Interviewer: Which surface of the target does this minibinder cover?

Designer: A mostly helical patch on an HD domain-containing protein from Methanomicrobiales, where leucines and a tyrosine lie among charged side chains. Every structure and outcome here is computed, not measured.

Interviewer: The target sequence is: MREQDCIALLRHAGCSEGVIAHCRAVRDLALTYASNPIVDRDLVEAGALLHDIGRGVTHDLHHAEAGGAICRSLGLDDAVAAIVERHIGAGLTTDECSILNLTPCDCMPRTLEEKIVAHADNLVKGTRIITLEERLVRAIALPRRQRKRIYRLALEVELLR

The starting binder, our first reference, is: RSYFDMSQREFDREFRRIERREERRRPEEYRRFRRLERRIGGNSRILRIYMMEDFQDAEEDEQ

Backbone model:
């Protein structure tokens, strides 16, 4: 799927130009982790561009599950929808989704492509790439399990480069 | 015990102790940490805090 097709889908879903610019910045960073041939680069690009498509209908944590649903309703590959559903922080367990009033399903990133997009999203604030040190500092006030996942995800993804 | 409350000197001492132990016990995990540390500029205090917590969690799980 080409970049212009993804951007058109974001606009059609109601995403602001700010959201679109953020998705492009996340895509640019995510592709830096996709040089290794075991990574599906086209999937990473589409998943990164579309990861916030749910922000067309909501800006709270529901945007991930809404985005996955939008991707499936558009007939997109389930692999793309999975990236979108699993991009919040470093993932959410079924129990965490229940506590947060989301659909209780396991939203932990599993594939390399899912992990790359979630990690790249963690290192992009608006359209600015931040350092891993800055991200880890910003996470220090989170509950321990959430900040630990951010650290573990970074360990896995940064070493792909 | 909170590693944020440690003085820099206490932190360095504790980290060196844990580092030597973990290198012997978990050499692959330690090598992954060292590679990441070098990528972000080396000697990152915040990354080392996360590493100390990760090693302590592994010890608790073994008990």
């Amino acid at each position: 799927m080409r970049e212009q097709d993804c951007i058109a889908l974001l606009r059609h879903a109601g995403c602001s130009e700010g959201v679109i610019a953020h998705c492009r910045a996340v895509r640019d960073l995510a592709l830096t982790y996709a040089s290794n041939p075991i990574v599906d680069r086209d999937l990473v690009e589409a998943g990164a561009l579309l990861h916030d498509i749910g922000r067309g209908v909501t800006h709270d944590l529901h945007h991930a599950e809404a985005g996955g649903a939008i991707c499936r309703s558009l007939g997109l590959d389930d692999a793309v929808a999975a990236i979108v559903e699993r991009h919040i922080g470093a993932g959410l367990t079924t129990d965490e989704c229940s506590i947060l009033n989301l659909t209780p399903c396991d939203c932990m990133p599993r594939t390399l492509e899912e992990k790359i997009v979630a990690h790249a999203d963690n290192l992009v604030k608006g359209t600015r790439i931040i350092t891993l040190e800055e991200r880890l500092v910003r996470a220090i006030a989170l509950p321990r399990r959430q900040r630990k996942r951010i650290y573990r995800l970074a360990l896995e993804v940064e070493l792909l480069r | 015990r909170s590693y944020f409350d440690m003085s820099q000197r206490e932190f360095d001492r504790e980290f060196r102790r844990i580092e030597r132990r973990e290198e012997r016990r978990r050499p692959e995990e330690y090598r992954r940490f060292r590679r990441l540390e070098r990528r972000i500029g080396g000697n990152s205090r915040i990354l080392r805090i996360y590493m100390m917590e990760d090693f302590q969690d592994a010890e608790e799980d073994e008990q």

Trial 1 makes I46L, Y50F and E53A in the binder. What happens?

Designer: I46 touches target E133, L136 and V137. Y50 hydrogen-bonds to the backbone of target L136 and lies against I140, R147 and Y151, while E53 pairs with target R147. The variant is predicted to bind far more weakly. No reliable pose emerges; losing two polar links may contribute.

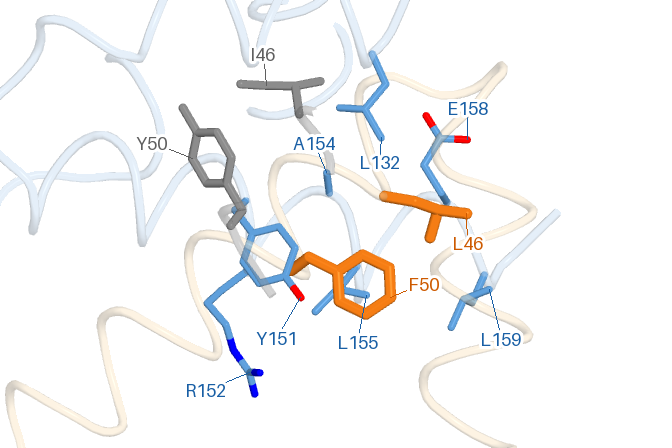
Y50F and I46L are overlaid near target L132, Y151 and L155, with old side chains gray, new ones orange and target residues blue. Dashes in these pictures mark polar contacts in a single prediction; the text counts only contacts that most of the models share.

Interviewer: What about trial 2, with E19Q, E29F and R32A?

Designer: Only R32 has steady contacts, touching target L159 near the similarly charged R152. The set is predicted to be helpful and becomes the reference. A32 rests on target L155, while Q19 and F29 make no lasting contact. Reduced repulsion is plausible, though no mutation is isolated.

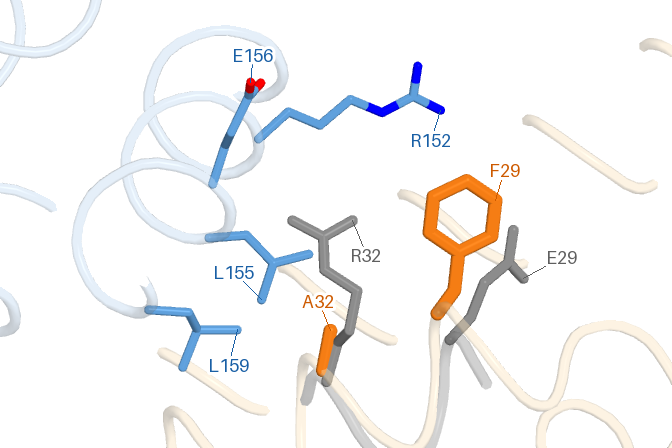
R32A and E29F appear with target R152, L155 and L159.

Interviewer: Trial 3 brings I40R, S44Y and Y50I.

Designer: I40 and S44 meet target E133, the serine through a hydrogen bond, and Y50 spans target L136 to Y151. This combination is predicted to be very harmful. Its placement is uncertain; crowding around E133 or losing the ring could be responsible.

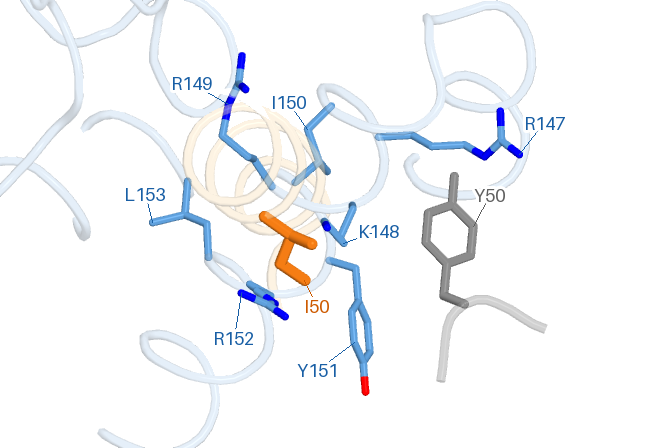
Y50I is overlaid near target R147, K148 and Y151.

Interviewer: And R39H, Y50D and D54K in trial 4?

Designer: R39 hydrogen-bonds to the target backbone at E158 and R161, Y50 touches target Y151, and D54 forms a salt bridge with target R152. Much weaker binding is predicted, with no dependable pose. Lysine may repel R152, and aspartate cannot supply a ring's packing.

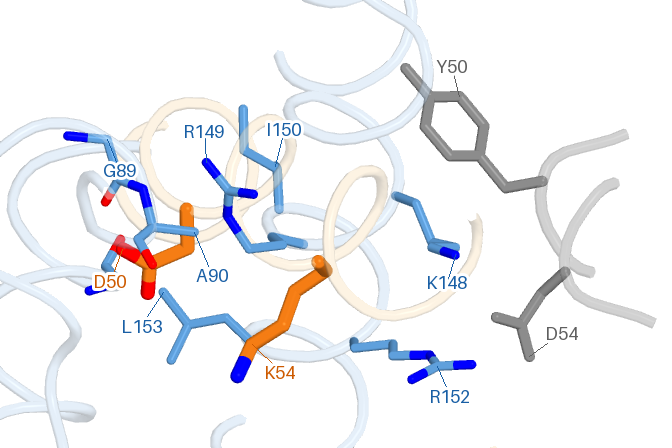
Y50D and D54K are overlaid near target K148 and R152.

Interviewer: Trial 5 combines R39D, D54M and D57W.

Designer: R39 and D54 have those same partners, and D57 pairs with target R144 and K148. These mutations are predicted to be severely harmful. The binder has no clear placement, perhaps because two acids facing a basic patch are gone.

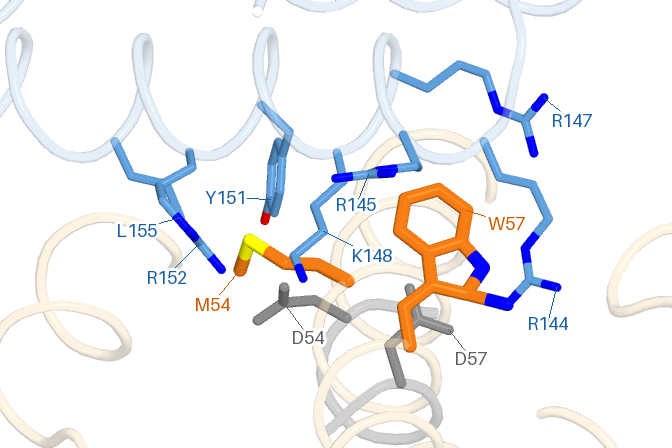
D54M and D57W appear with target R144, K148 and R152.

Interviewer: How do F33Q and Y50I fare in trial 6?

Designer: F33 grazes target Y151 and L155, and Y50 holds its backbone hydrogen bond to target L136. The pair is predicted to bind much more weakly. Q33 gains a hydrogen bond to Y151, but I50 loses the backbone bond and target I140, suggesting isoleucine fills this site poorly.

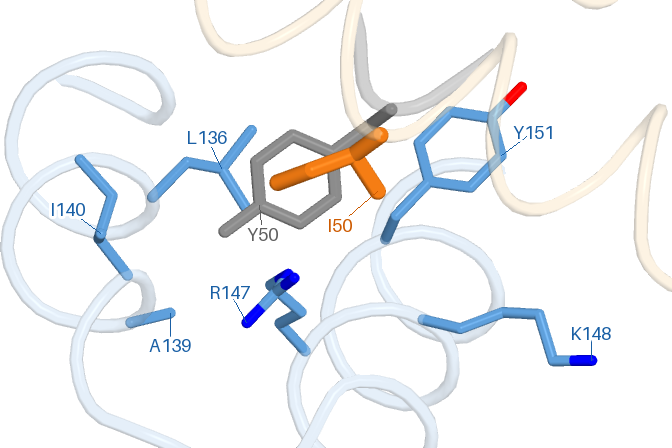
Y50I appears with target L136, I140, R147 and Y151.

Interviewer: Trial 7 makes L36V and D57N.

Designer: L36 nestles among target L132, L155 and E158, while D57 bridges target R144 and K148. Binding is predicted to be far weaker, and the pose is unresolved. Valine's shorter reach and asparagine's missing charge are both possible causes.

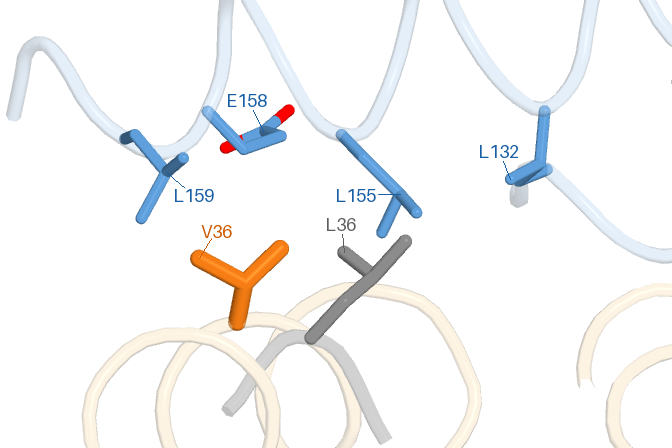
L36V appears with target L132, L155 and E158.

Interviewer: What of F33W, L36E and Q56N in trial 8?

Designer: L36 occupies that leucine patch, F33 brushes target Y151 and L155, and Q56 skims target R144. The change is predicted to be very harmful. The binder sits differently, with W33 on target L136, I140, R147 and Y151, and E36 on I140. A charge probably suits the leucine patch badly.

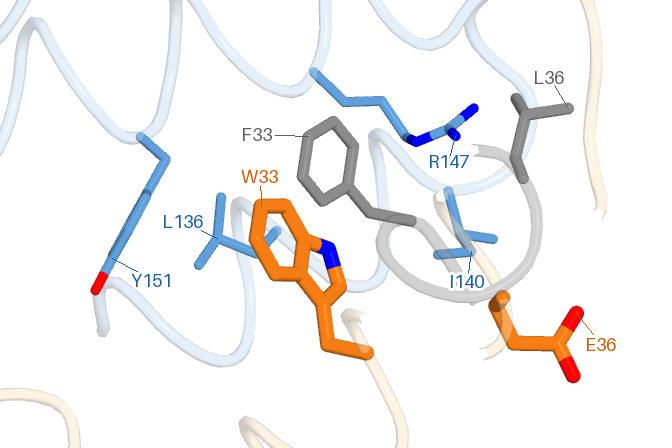
L36E and F33W are overlaid near target L136, I140 and Y151.

Interviewer: Trial 9 pairs Y50F with E62D.

Designer: Y50 bonds to the backbone of target L136, and E62 has no regular partner. This variant is predicted to bind more weakly. F50 keeps target L136, R147 and Y151 but loses the hydrogen bond and I140. Since D62 also lacks steady contacts, the missing hydroxyl is the likelier cause.

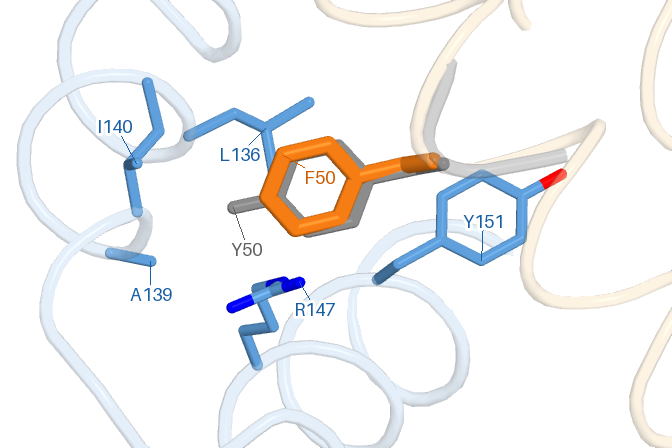
Y50F appears with target L136, I140 and Y151.

Interviewer: And trial 10, with L36H, R39Y and I40V?

Designer: L36 covers target L132 and L155, R39 bonds to the target backbone, and I40 touches target E133. Together they are predicted to be highly harmful changes. No trustworthy pose results; histidine may be too polar for the leucines.

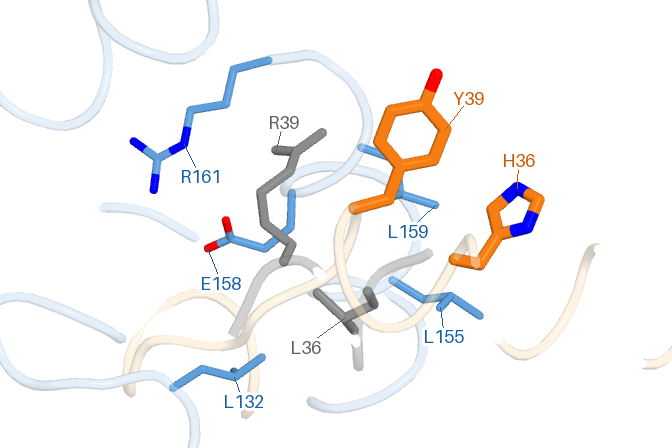
L36H and R39Y are overlaid near target L132, L155, E158 and R161.

Interviewer: Trial 11 introduces S44Q, M51L and D54W.

Designer: S44 hydrogen-bonds to target E133, M51 just reaches target Y151, and D54 pairs with target R152. The design is predicted to bind far more weakly. Its contacts are uncertain, but trading a salt bridge for a bulky ring could contribute.

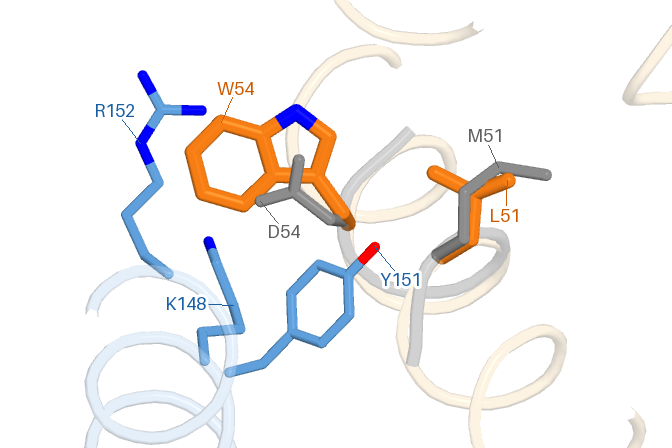
D54W and M51L appear with target K148, Y151 and R152.

Interviewer: What do R9E and I40S do in trial 12?

Designer: R9 has no steady contact, and I40 lies against target E133. The variant is predicted to bind more tightly, so both mutations join the reference. S40 still touches E133. Binder E28 and F29 gain target L159, and A32 gains target E158, while F4 leaves target I140, R35 leaves L159 and R39 loses its bond to target R161. A small polar residue may suit the neighboring acid, though R9E could also matter.

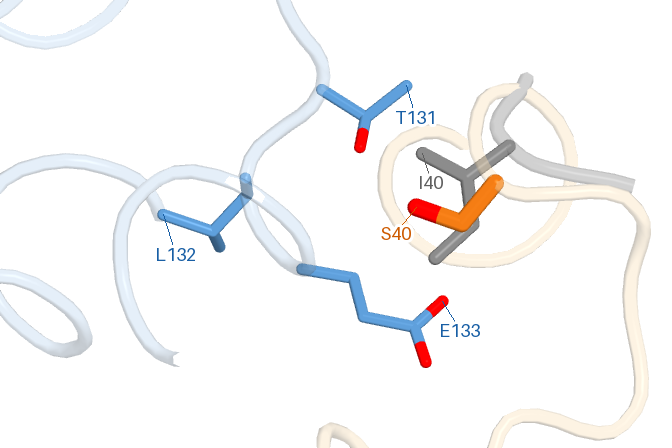
I40S is overlaid near target T131, L132 and E133.

Interviewer: Trial 13 makes A32F, F33H and E53D.

Designer: In this reference, A32 touches target E158, F33 meets target Y151, and E53 pairs with target R144 while touching K148. The trio is predicted to be very harmful. The pose shifts: F32 meets target L155, H33 hydrogen-bonds to Y151, and D53 keeps its bridge but loses K148. Bulk at position 32 may displace the helix.

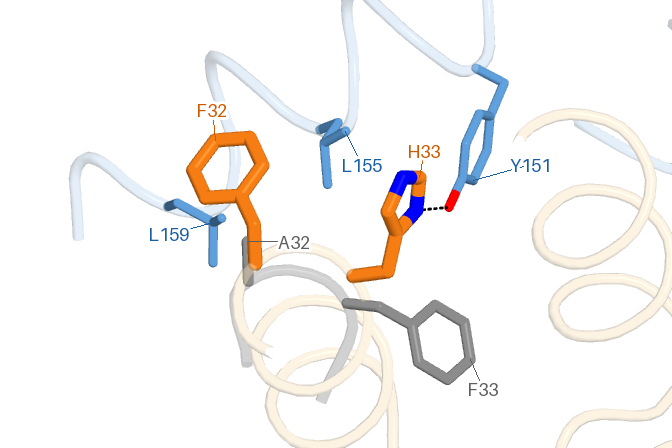
A32F and F33H are overlaid near target Y151, L155 and L159.

Interviewer: How about L36Y, S40K and D57W in trial 14?

Designer: L36 contacts target L132, A154, L155 and E158, S40 touches target E133, and D57 pairs with target K148. Much weaker binding is predicted. Y36 loses A154 and L155, K40 hardly reaches E133, and W57 lies on target R144 and K148 without a salt bridge. Poorer packing and lost charge pairing probably combine.

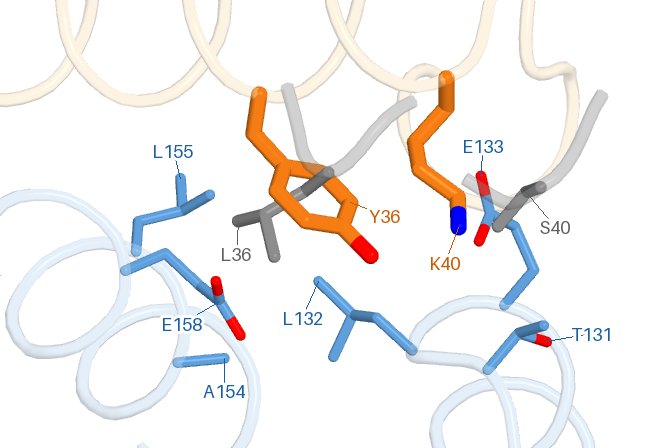
L36Y and S40K appear with target L132, E133 and E158.

Interviewer: Trial 15 has I46M and Y50G.

Designer: I46 touches target E133, and Y50 now hydrogen-bonds to target R147 amid L136, K148 and Y151. The pair is predicted to be severely harmful. The binder relocates, with M46 on target P143 and G50 brushing target A141 and L142. Removing the ring plausibly removes an anchor.

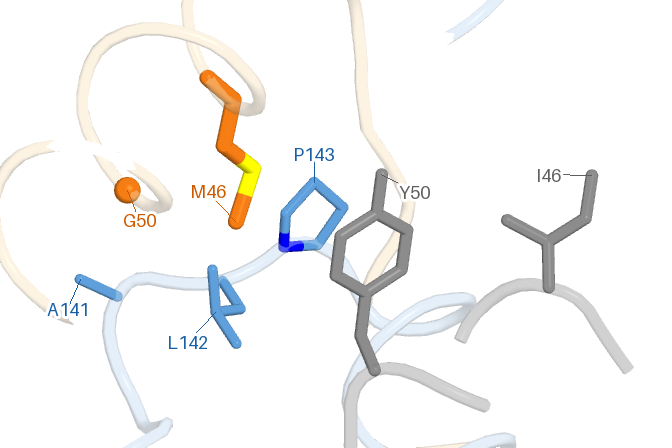
Y50G and I46M are overlaid near target A141, L142 and P143.

Interviewer: And L36R with R39Q in trial 16?

Designer: L36 sits on the leucine patch, and R39 forms a salt bridge with target E158. This binder is predicted to bind far more weakly, with no convincing pose. Adding charge at a greasy site while removing it opposite an acid may explain that.

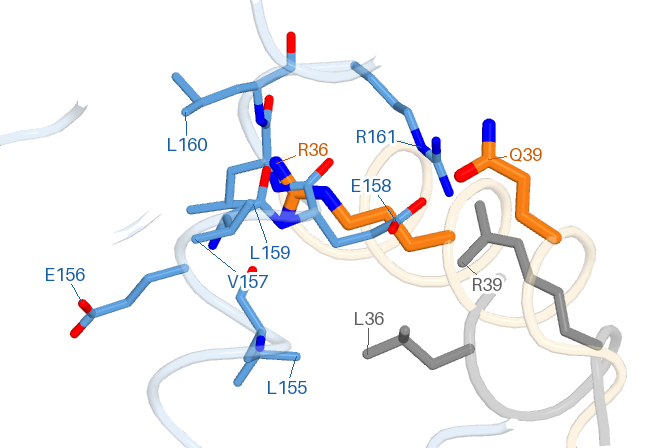
L36R and R39Q are overlaid near target L155, E158 and R161.

Interviewer: Trial 17 makes L36I and M51V.

Designer: L36 has the same seat, and M51 grazes target Y151. The mutations are predicted to be very harmful. I36 keeps leucine's partners and V51 rests on Y151, although binder E28 loses target L159 and F33 loses Y151. The contacts do not explain so large a drop.

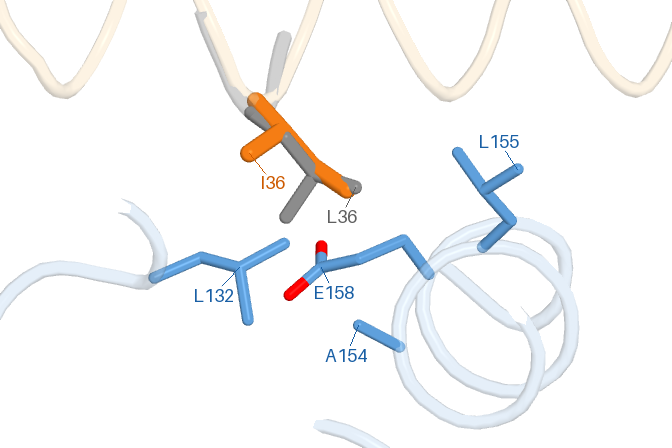
L36I appears with target L132, A154, L155 and E158.

Interviewer: What follows from L36F, D54E and D57Q in trial 18?

Designer: L36 covers the leucines, while D54 and D57 pair with target R152 and K148, respectively. Binding is predicted to be much weaker. F36 adds target Y151 and E54 keeps its bridge, but Q57 loses K148, and binder E28 and F29 lose target L159 and L155. Those losses may outweigh the added packing.

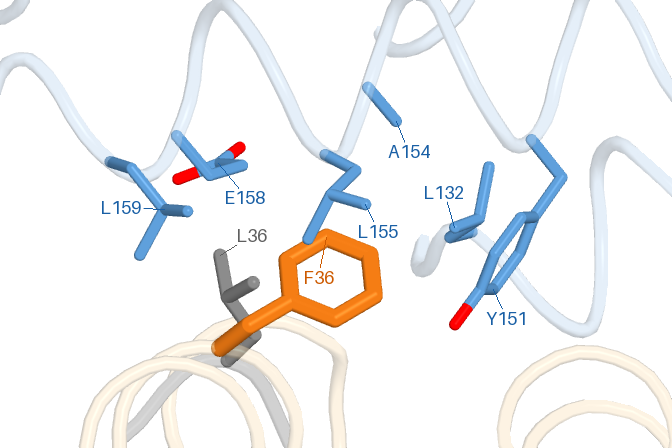
L36F is overlaid near target L132, Y151 and L155.

Interviewer: Trial 19 combines R26L, I46P and D57R.

Designer: R26 lies near positively charged target R152, I46 touches target E133, and D57 pairs with target K148. The set is predicted to be highly harmful, leaving the pose in doubt. Proline may disturb its helix, and R57 may repel K148.

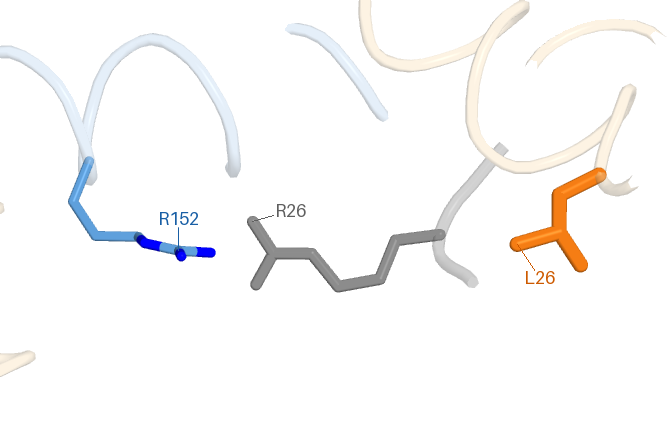
R26L is overlaid near target R152.

Interviewer: Which design is best overall?

Designer: The one from trial 12, carrying R9E, E19Q, E29F, R32A and I40S. It is predicted to bind far more tightly than the start, with a confidently modelled interface.

Its sequence is: RSYFDMSQEEFDREFRRIQRREERRRPEFYRAFRRLERRSGGNSRILRIYMMEDFQDAEEDEQ

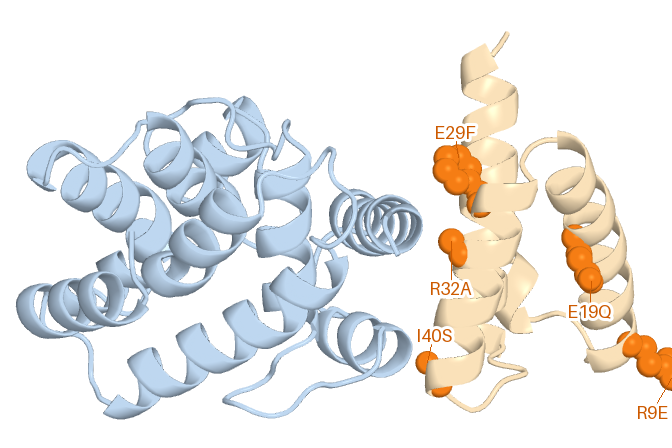
The whole complex shows the target in pale blue and the binder in pale orange, with side chains changed from the start as orange spheres.

Interviewer: So what does this target want from a binder?

Designer: The predictions favor two central anchors: leucine at binder position 36, against target L132, A154 and L155, and tyrosine at 50, offering a ring and a hydroxyl near target L136, R147 and Y151. Around them, they favor complementary charges, with binder E53, D54 and D57 facing target R144, R152 and K148, and binder R35 and R39 facing target E158. Small side chains at 32 and 40 accompany the gains, as does F29, which ends up on target L155 and L159.

The predictions disfavor replacing either anchor, even with a close relative, and neutralizing or reversing the acids. Because every trial changes several residues, each preference for a single position remains an inference.